Side-chain replacements in a minibinder against a bacterial DUF5666 protein

The site on this bacterial DUF5666 domain-containing protein posed a mixed chemical problem. Its loops and strands placed nonpolar side chains beside charged groups and exposed backbone, so a binder had to cover greasy surface without leaving polar atoms unpaired. Every structure and binding outcome described here was computationally predicted rather than measured.

Target sequence: MGNLIAVSGRTLTQSEKSHQNLAYTITETDVKTVRTFGHGKEILINQIKLSCTCSGDYVAGTSTFSGKGEAAIVANSKRVKCEGQSILLEGDEVTITCEGTITDNSSGATAKGTATVTVKITDSNQKNIFTSKT

Starting 90-residue minibinder: QDFDDDETKAELLRDFRANFDYHRDEYRETVSSSEALAAYDVVSDRLIASLERQYDANDGTIDLTDFLTFMDIFENDPDAFEEFLLARAQ

The two are predicted to dock like this:
Amino acid sequence: MGNLIAVSGRTLTQSEKSHQNLAYTITETDVKTVRTFGHGKEILINQIKLSCTCSGDYVAGTSTFSGKGEAAIVANSKRVKCEGQSILLEGDEVTITCEGTITDNSSGATAKGTATVTVKITDSNQKNIFTSKT
Amino acid sequence: QDFDDDETKAELLRDFRANFDYHRDEYRETVSSSEALAAYDVVSDRLIASLERQYDANDGTIDLTDFLTFMDIFENDPDAFEEFLLARAQ
């Protein structure tokens, strides 16, 4: 059984976070579509480019973090195309690495650090069409 | 081996067959005639055959354009879908 084809209006969900007390704000910076499908929905192709800013408590009560990162959810369909382009599917995901600054709450001393968040397509916004990732 | 590629092709075509079978059950509940339901089977079989020809011609790559047209009409306009099926089943 395959995965649902992702169309415009699909939902991205944060699924795994390295630091639970950080707030991760995800922005879609580039989304590509081809052809309209059903009620004005468009087929998502190639990739979804994402930017992330994150901030909050790095170690609870001890330090804070402020950082940013970029990544893309890349289409996993290898054989199934629409107008020659790979199609994004439900379950396609990426882990974004945010790089930034850790600040000690008491001293104000700073160091470099990272935080990660996984972003996944969890609602394809259509229920009629599915295909395999391979 | 050629057997491994044949298995990959078969798996891919089974996914599209499953798409048609899933929607056939829904269509069967609302279709007005056995002629239209039979046309569904003829058109879906032809689309599967077309996908197989694409697979063979394009080094294992298929394009969904015709499949998506079928599903778009199916989803949006039942009367147009019946006309589409009857015209294509000839």

Each variant was compared with the template, meaning the best design up to that point. All replacements were in the binder.

(1) N19L and L64F replaced an asparagine hydrogen-bonded to the backbone of target Phe130 and a loop leucine resting on target Val80. The pair was predicted to be damaging. No reliable binding pose emerged, leaving the cause uncertain.

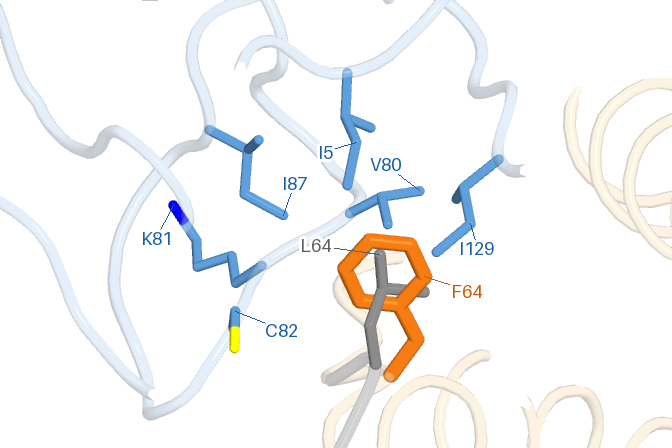
L64F near target Val80 and Ile87, with the old side chain gray, the new one orange and target residues blue. The close-ups each come from a single predicted structure, whose polar contacts are dashed; the text goes by what most predictions agree on, which may be fewer bonds.

(2) D15Y in helix 1 and N76L in helix 3 changed residues that hydrogen-bonded to the target's Ser132 backbone and His39, respectively. The replacements were predicted to be tolerated, with no net gain, and the template stayed. Tyrosine lay against target Met1, Gly2, Thr131 and Ser132, and leucine against target Gly38 and His39, so packing may have offset the lost bonds.

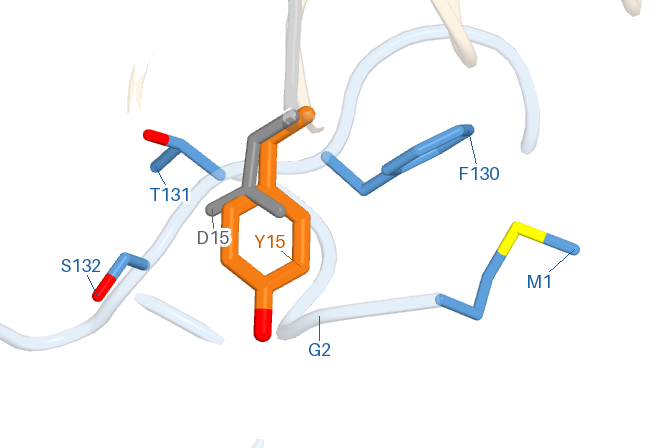
D15Y beside target Met1, Gly2, Thr131 and Ser132.

(3) L68K and N76R put positive charges in helix 3, where leucine had touched target Arg35, Phe37, Ile43 and Cys82, and asparagine had bonded to target His39. The predicted effect was damaging. The binder could not be placed confidently; lysine plausibly suited that largely nonpolar patch poorly.

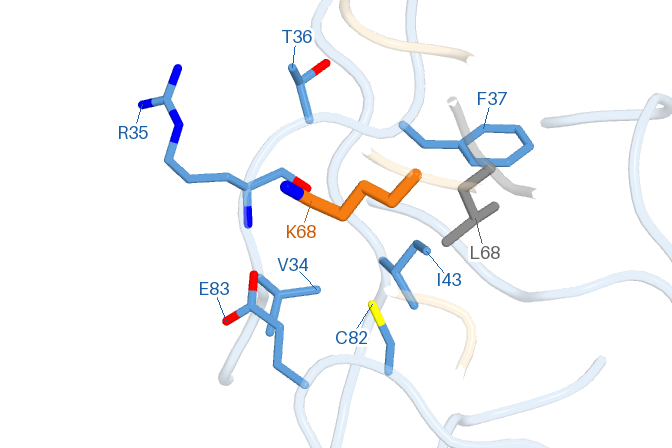
L68K with target Arg35, Phe37, Ile43 and Cys82.

(4) H23N and E75Q altered residues in helices 1 and 3 that both hydrogen-bonded to target Asn128. Predicted to be advantageous, this variant became the template. Binder Asn23 bonded to both backbone and side chain of that asparagine, which also gained a bond from binder Glu26. Binder Gln75 kept its bond and added packing against target Phe37 and Gly38. Amides, which both donate and accept hydrogen bonds, may have matched this spot better.

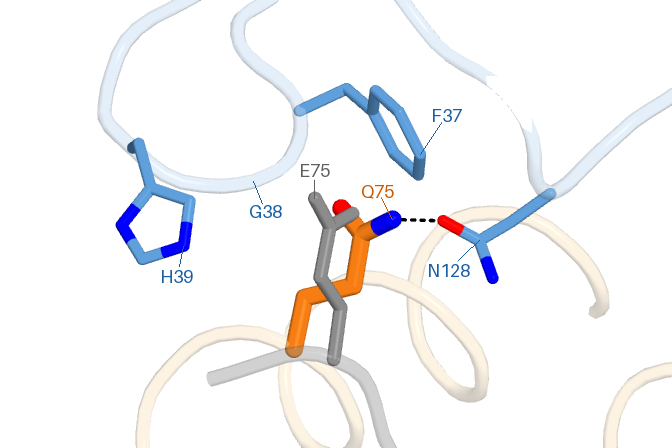
E75Q near target Phe37, Gly38 and Asn128.

(5) E11D shortened a helix 1 residue that grazed target Ser132, while D63Y replaced a loop aspartate bonded to the backbone of target Glu83 and Gly84. Together they were predicted to be damaging. Binder Asp11 made no lasting contact, and the tyrosine leaned on target Lys81 and Gly84 without those bonds, probably the costlier loss.

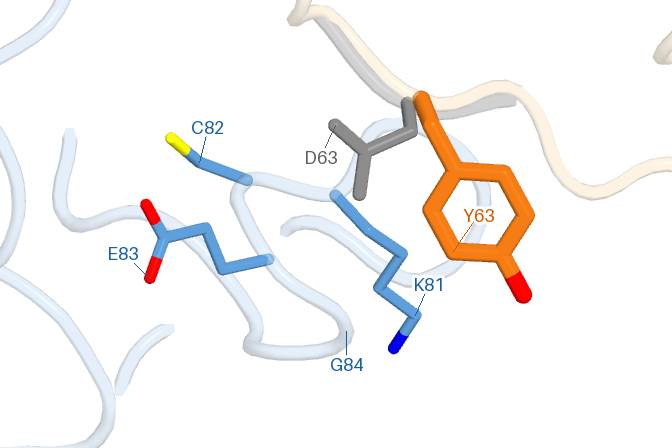
D63Y beside target Lys81 through Gly84.

(6) T65V and L68I changed a helix 3 threonine whose backbone bonded to target Arg35, and the leucine contacting target Arg35, Phe37, Ile43 and Cys82. The combination was predicted to be advantageous and was carried forward. Valine now packed against the arginine, while isoleucine retained the rest of the patch, suggesting that these branched side chains shared the surface more snugly.

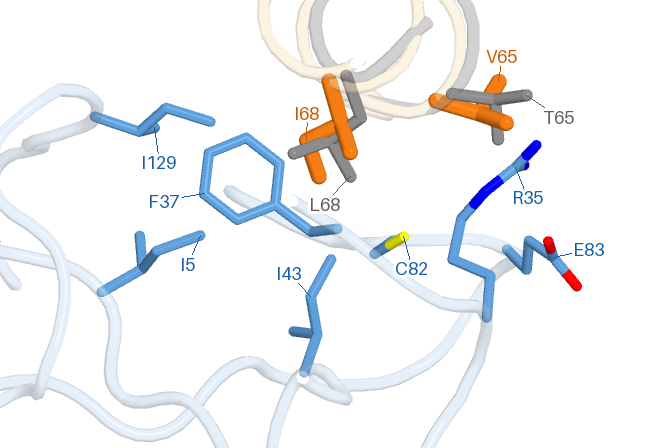
L68I and T65V with target Arg35, Phe37, Ile43 and Cys82.

(7) D63E lengthened the aspartate bonded to target Glu83 and Gly84, and I68Q put an amide in place of the isoleucine on target Phe37, Ile43 and Cys82. This was predicted to be severely damaging. Glutamate preserved the bonds, but glutamine touched only target Thr36 and Ile43, and binder Met71 lost target Phe37. Disrupted nonpolar packing was a likely cause.

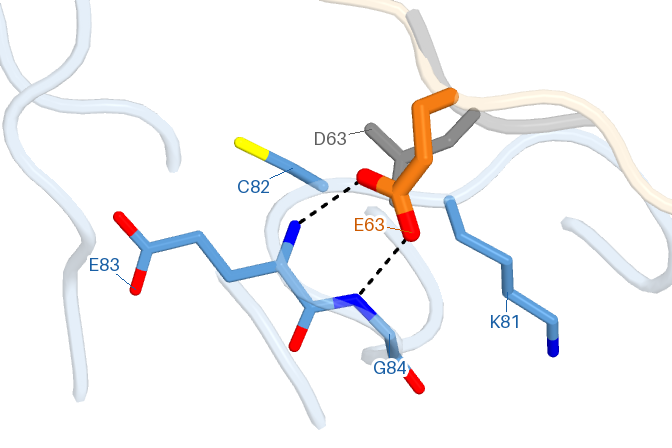
D63E near target Lys81, Glu83 and Gly84.

(8) D15V and A18E, in helix 1, replaced an aspartate bonded to target Ser132 and an alanine touching target Phe130. They were predicted to be advantageous, and both entered the template. Valine settled against target Phe130 and Thr131, while glutamate touched the same ring and bonded to the target's Met1 backbone. Either the packing or the new bond could have helped.

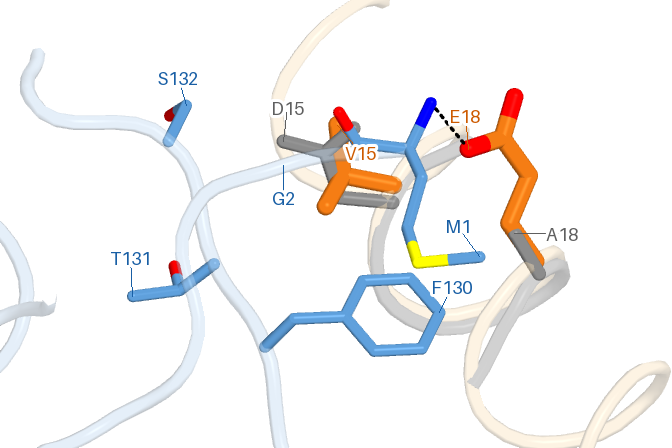
D15V and A18E beside target Met1, Phe130 and Thr131.

(9) L64E and M71L exchanged a loop leucine lying on target Val80 and Ile87 and a helix 3 methionine on target Phe37 and Ile129. The result was predicted to be advantageous and became the template. These contacts persisted, as did backbone pairing with target Lys81, and glutamate added a hydrogen bond to target Thr131. Its carbon stem apparently stood in for leucine while its tip found a polar partner.

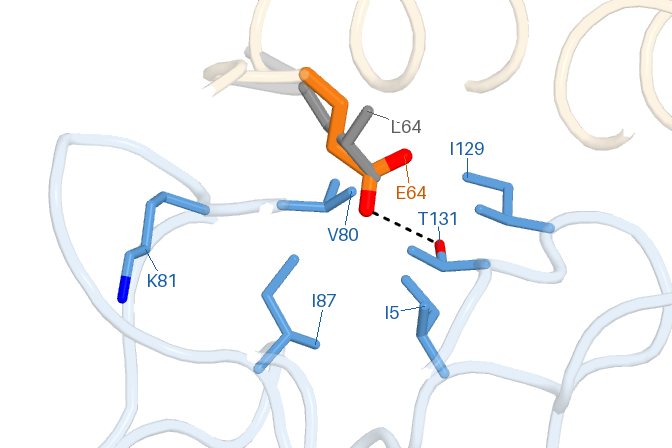
L64E with target Val80, Lys81, Ile87 and Thr131.

(10) V15E replaced the valine against target Phe130, Thr131 and Ser132; I73T changed a helix 3 residue lacking stable target contact. The variant was predicted to be damaging. Glutamate reached target Met1 and bonded to target Ser132, but both it and binder Glu18 left target Phe130, hinting that covering the ring mattered more.

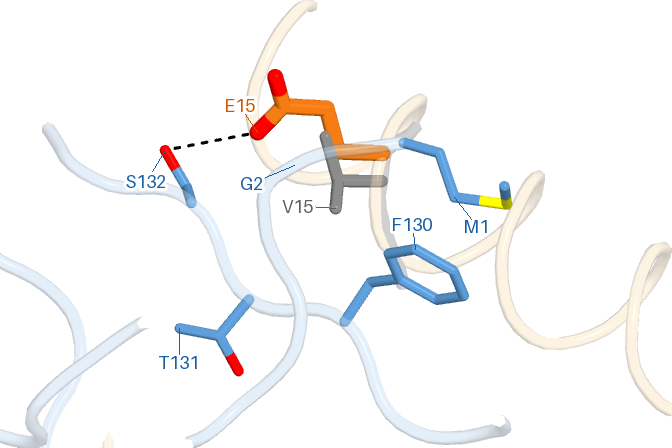
V15E near target Met1, Phe130 and Ser132.

(11) N23D and D72A altered the asparagine bonded to target Asn128 and a helix 3 aspartate that touched target Phe37 and bonded to the target's Gly38 backbone. A strongly damaging effect was predicted. Both positions lost their bonds to target backbone, and binder Ile68 and Leu71 came off target Phe37, suggesting a loosened helix 3.

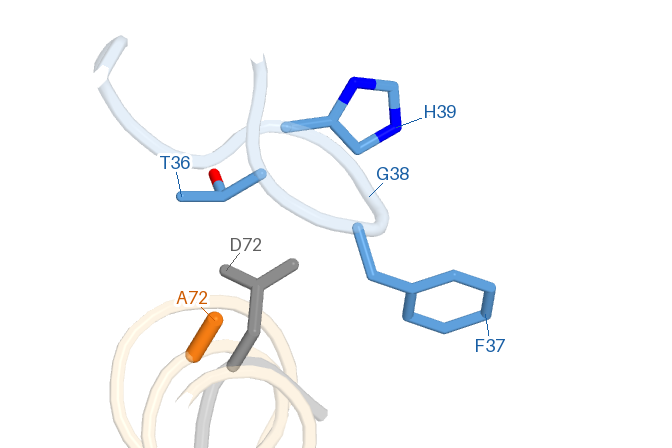
D72A beside target Thr36, Phe37 and Gly38.

(12) S44A changed a helix 2 serine without persistent target contact, and T61E a loop threonine resting on target Lys81. These were predicted to be severely damaging. Glutamate still touched the lysine, but binder Leu71 and Gln75 lost target Phe37. The local contacts did not explain this distant change.

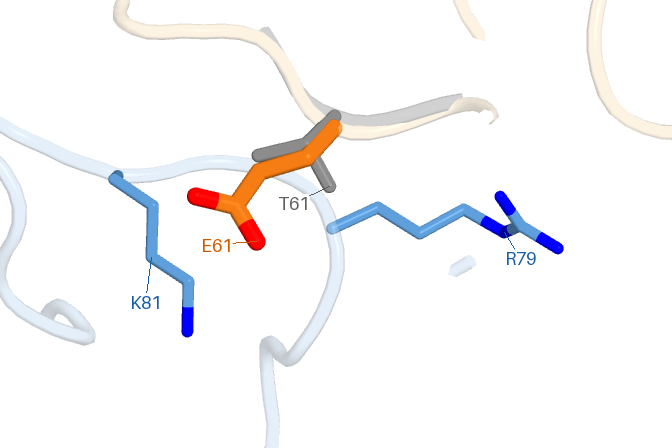
T61E with target Arg79 and Lys81.

(13) F16Y added a hydroxyl to the helix 1 ring on target Val80, while D72A removed the carboxylate bonded to target Gly38. The predicted effect was highly damaging. Tyrosine bonded to target Thr131 instead, and although alanine touched target Phe37, binder Ile68 and Leu71 no longer did. The resemblance to variant 11 implicated D72A without isolating it.

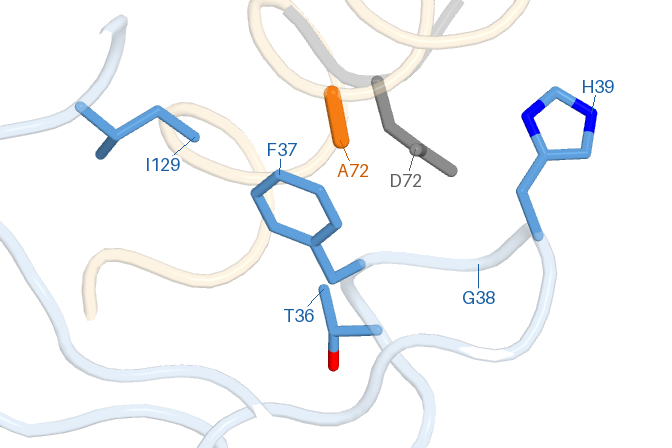
D72A near target Phe37, Gly38 and Ile129.

(14) T8I in helix 1 and T61E replaced threonines touching target Arg79 and Lys81, respectively. This pairing was predicted to be strongly damaging. Both contacts survived and isoleucine also reached target Thr134, yet helix 3 lost the same contacts as in variant 12. The shared T61E was therefore suspect, although its mechanism remained unclear.

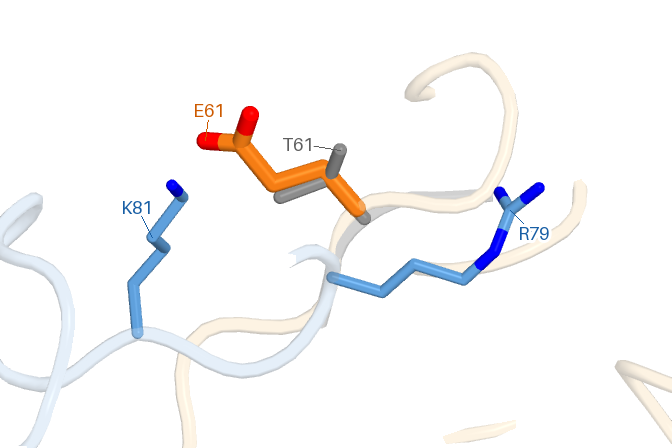
T61E beside target Arg79 and Lys81.

(15) Y22V in helix 1 and F67N in helix 3 removed aromatic rings lying against target Phe130 and Ile129, respectively. Their removal was predicted to be severely damaging. Valine kept its contact, but asparagine found no steady partner, and binder Ile68, Leu71 and Gln75 left target Phe37. Binder Phe67 may have helped seat that helix.

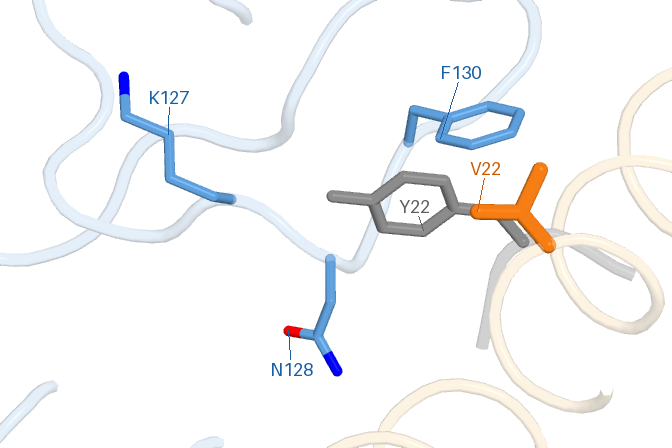
Y22V with target Lys127, Asn128 and Phe130.

(16) E18R reversed a charge beside target Phe130, and D63A truncated the aspartate bonded to target Glu83 and Gly84. The changes were predicted to be highly damaging. No dependable pose was obtained, though alanine's inability to form side-chain hydrogen bonds offered one explanation.

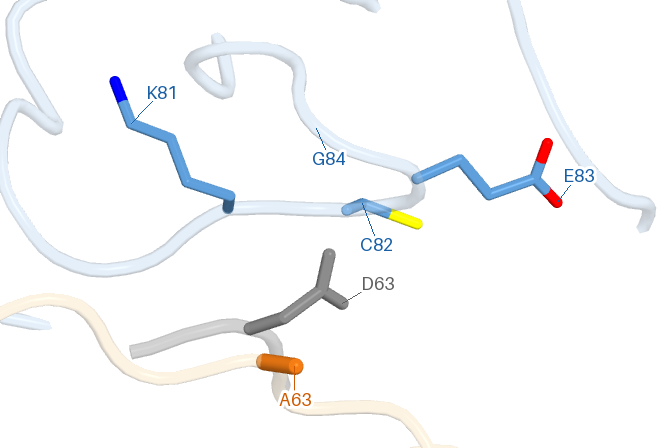
D63A near target Lys81 through Gly84.

(17) G60S and I62V altered loop residues whose backbones bonded to target Arg79 and, for the isoleucine, also target Lys81. The outcome was predicted to be strongly damaging. These bonds remained and valine touched target Val80, but binder Leu71 and Gln75 lost target Phe37. Local contacts gave no explanation; the loop may have needed glycine's conformational freedom.

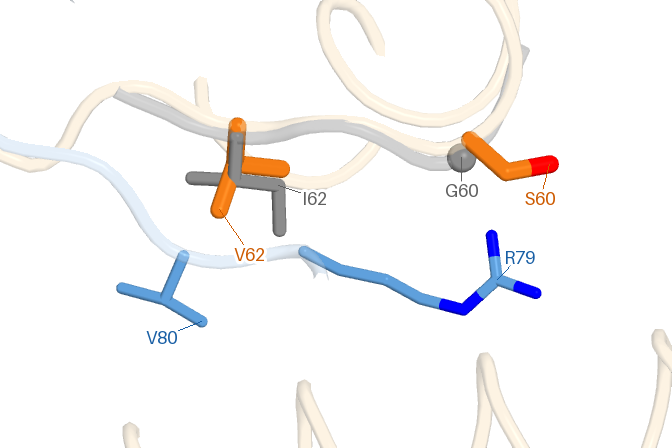
I62V and G60S beside target Arg79 and Val80.

(18) N19W and L71W replaced the helix 1 asparagine bonded to the backbone of target Asn128 and Phe130, and the leucine on target Phe37 and Ile129. The tryptophans were predicted to be severely damaging. No convincing pose resulted, possibly because the large rings crowded the interface.

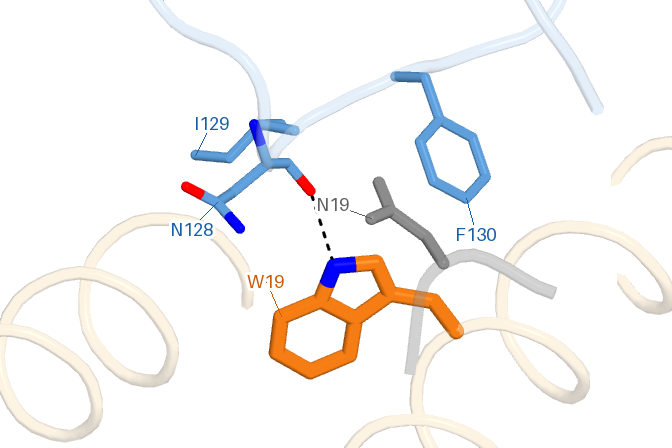
N19W with target Asn128, Ile129 and Phe130.

The best design overall was variant 9, which carried D15V, A18E, H23N, L64E, T65V, L68I, M71L and E75Q. This set was predicted to be highly advantageous relative to the start, with a confidently modelled interface.

Final sequence: QDFDDDETKAELLRVFRENFDYNRDEYRETVSSSEALAAYDVVSDRLIASLERQYDANDGTIDEVDFITFLDIFQNDPDAFEEFLLARAQ

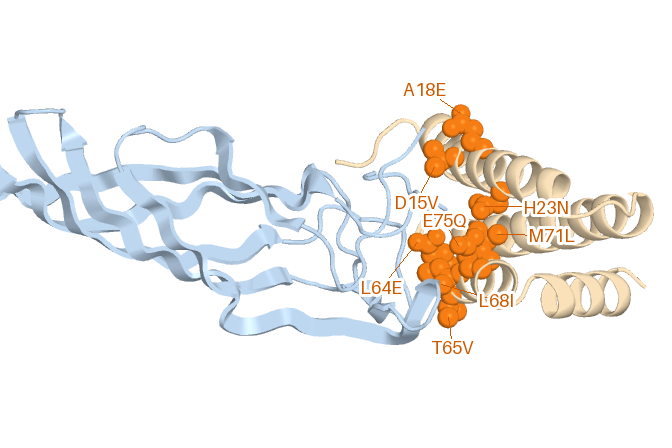
The final complex, with the target pale blue, the binder pale orange and side chains differing from the start as orange spheres.

The predictions favored nonpolar binder side chains over the target's nonpolar patches: Ile68 and Leu71 on target Phe37, Phe67 on target Ile129, Val65 near target Cys82, and Val15 on target Phe130. Around these they favored closely fitted polar groups, namely binder amides Asn19, Asn23 and Gln75 at target Asn128, binder Asp63 and Asp72 against exposed target backbone, and binder Glu64 reaching target Thr131. The binder's Gly60–Ile62 segment, paired with target Arg79 and Lys81, fared best unchanged.

Because replacements came in pairs, individual preferences remained inferences. Disfavored variants carried polar residues at binder positions 67 or 68, glutamate at 15 or 61, nonpolar bulk at 19, or substitutes for the aspartates at 63 and 72. Lost packing on target Phe37 accompanied every severe predicted setback that still yielded a pose.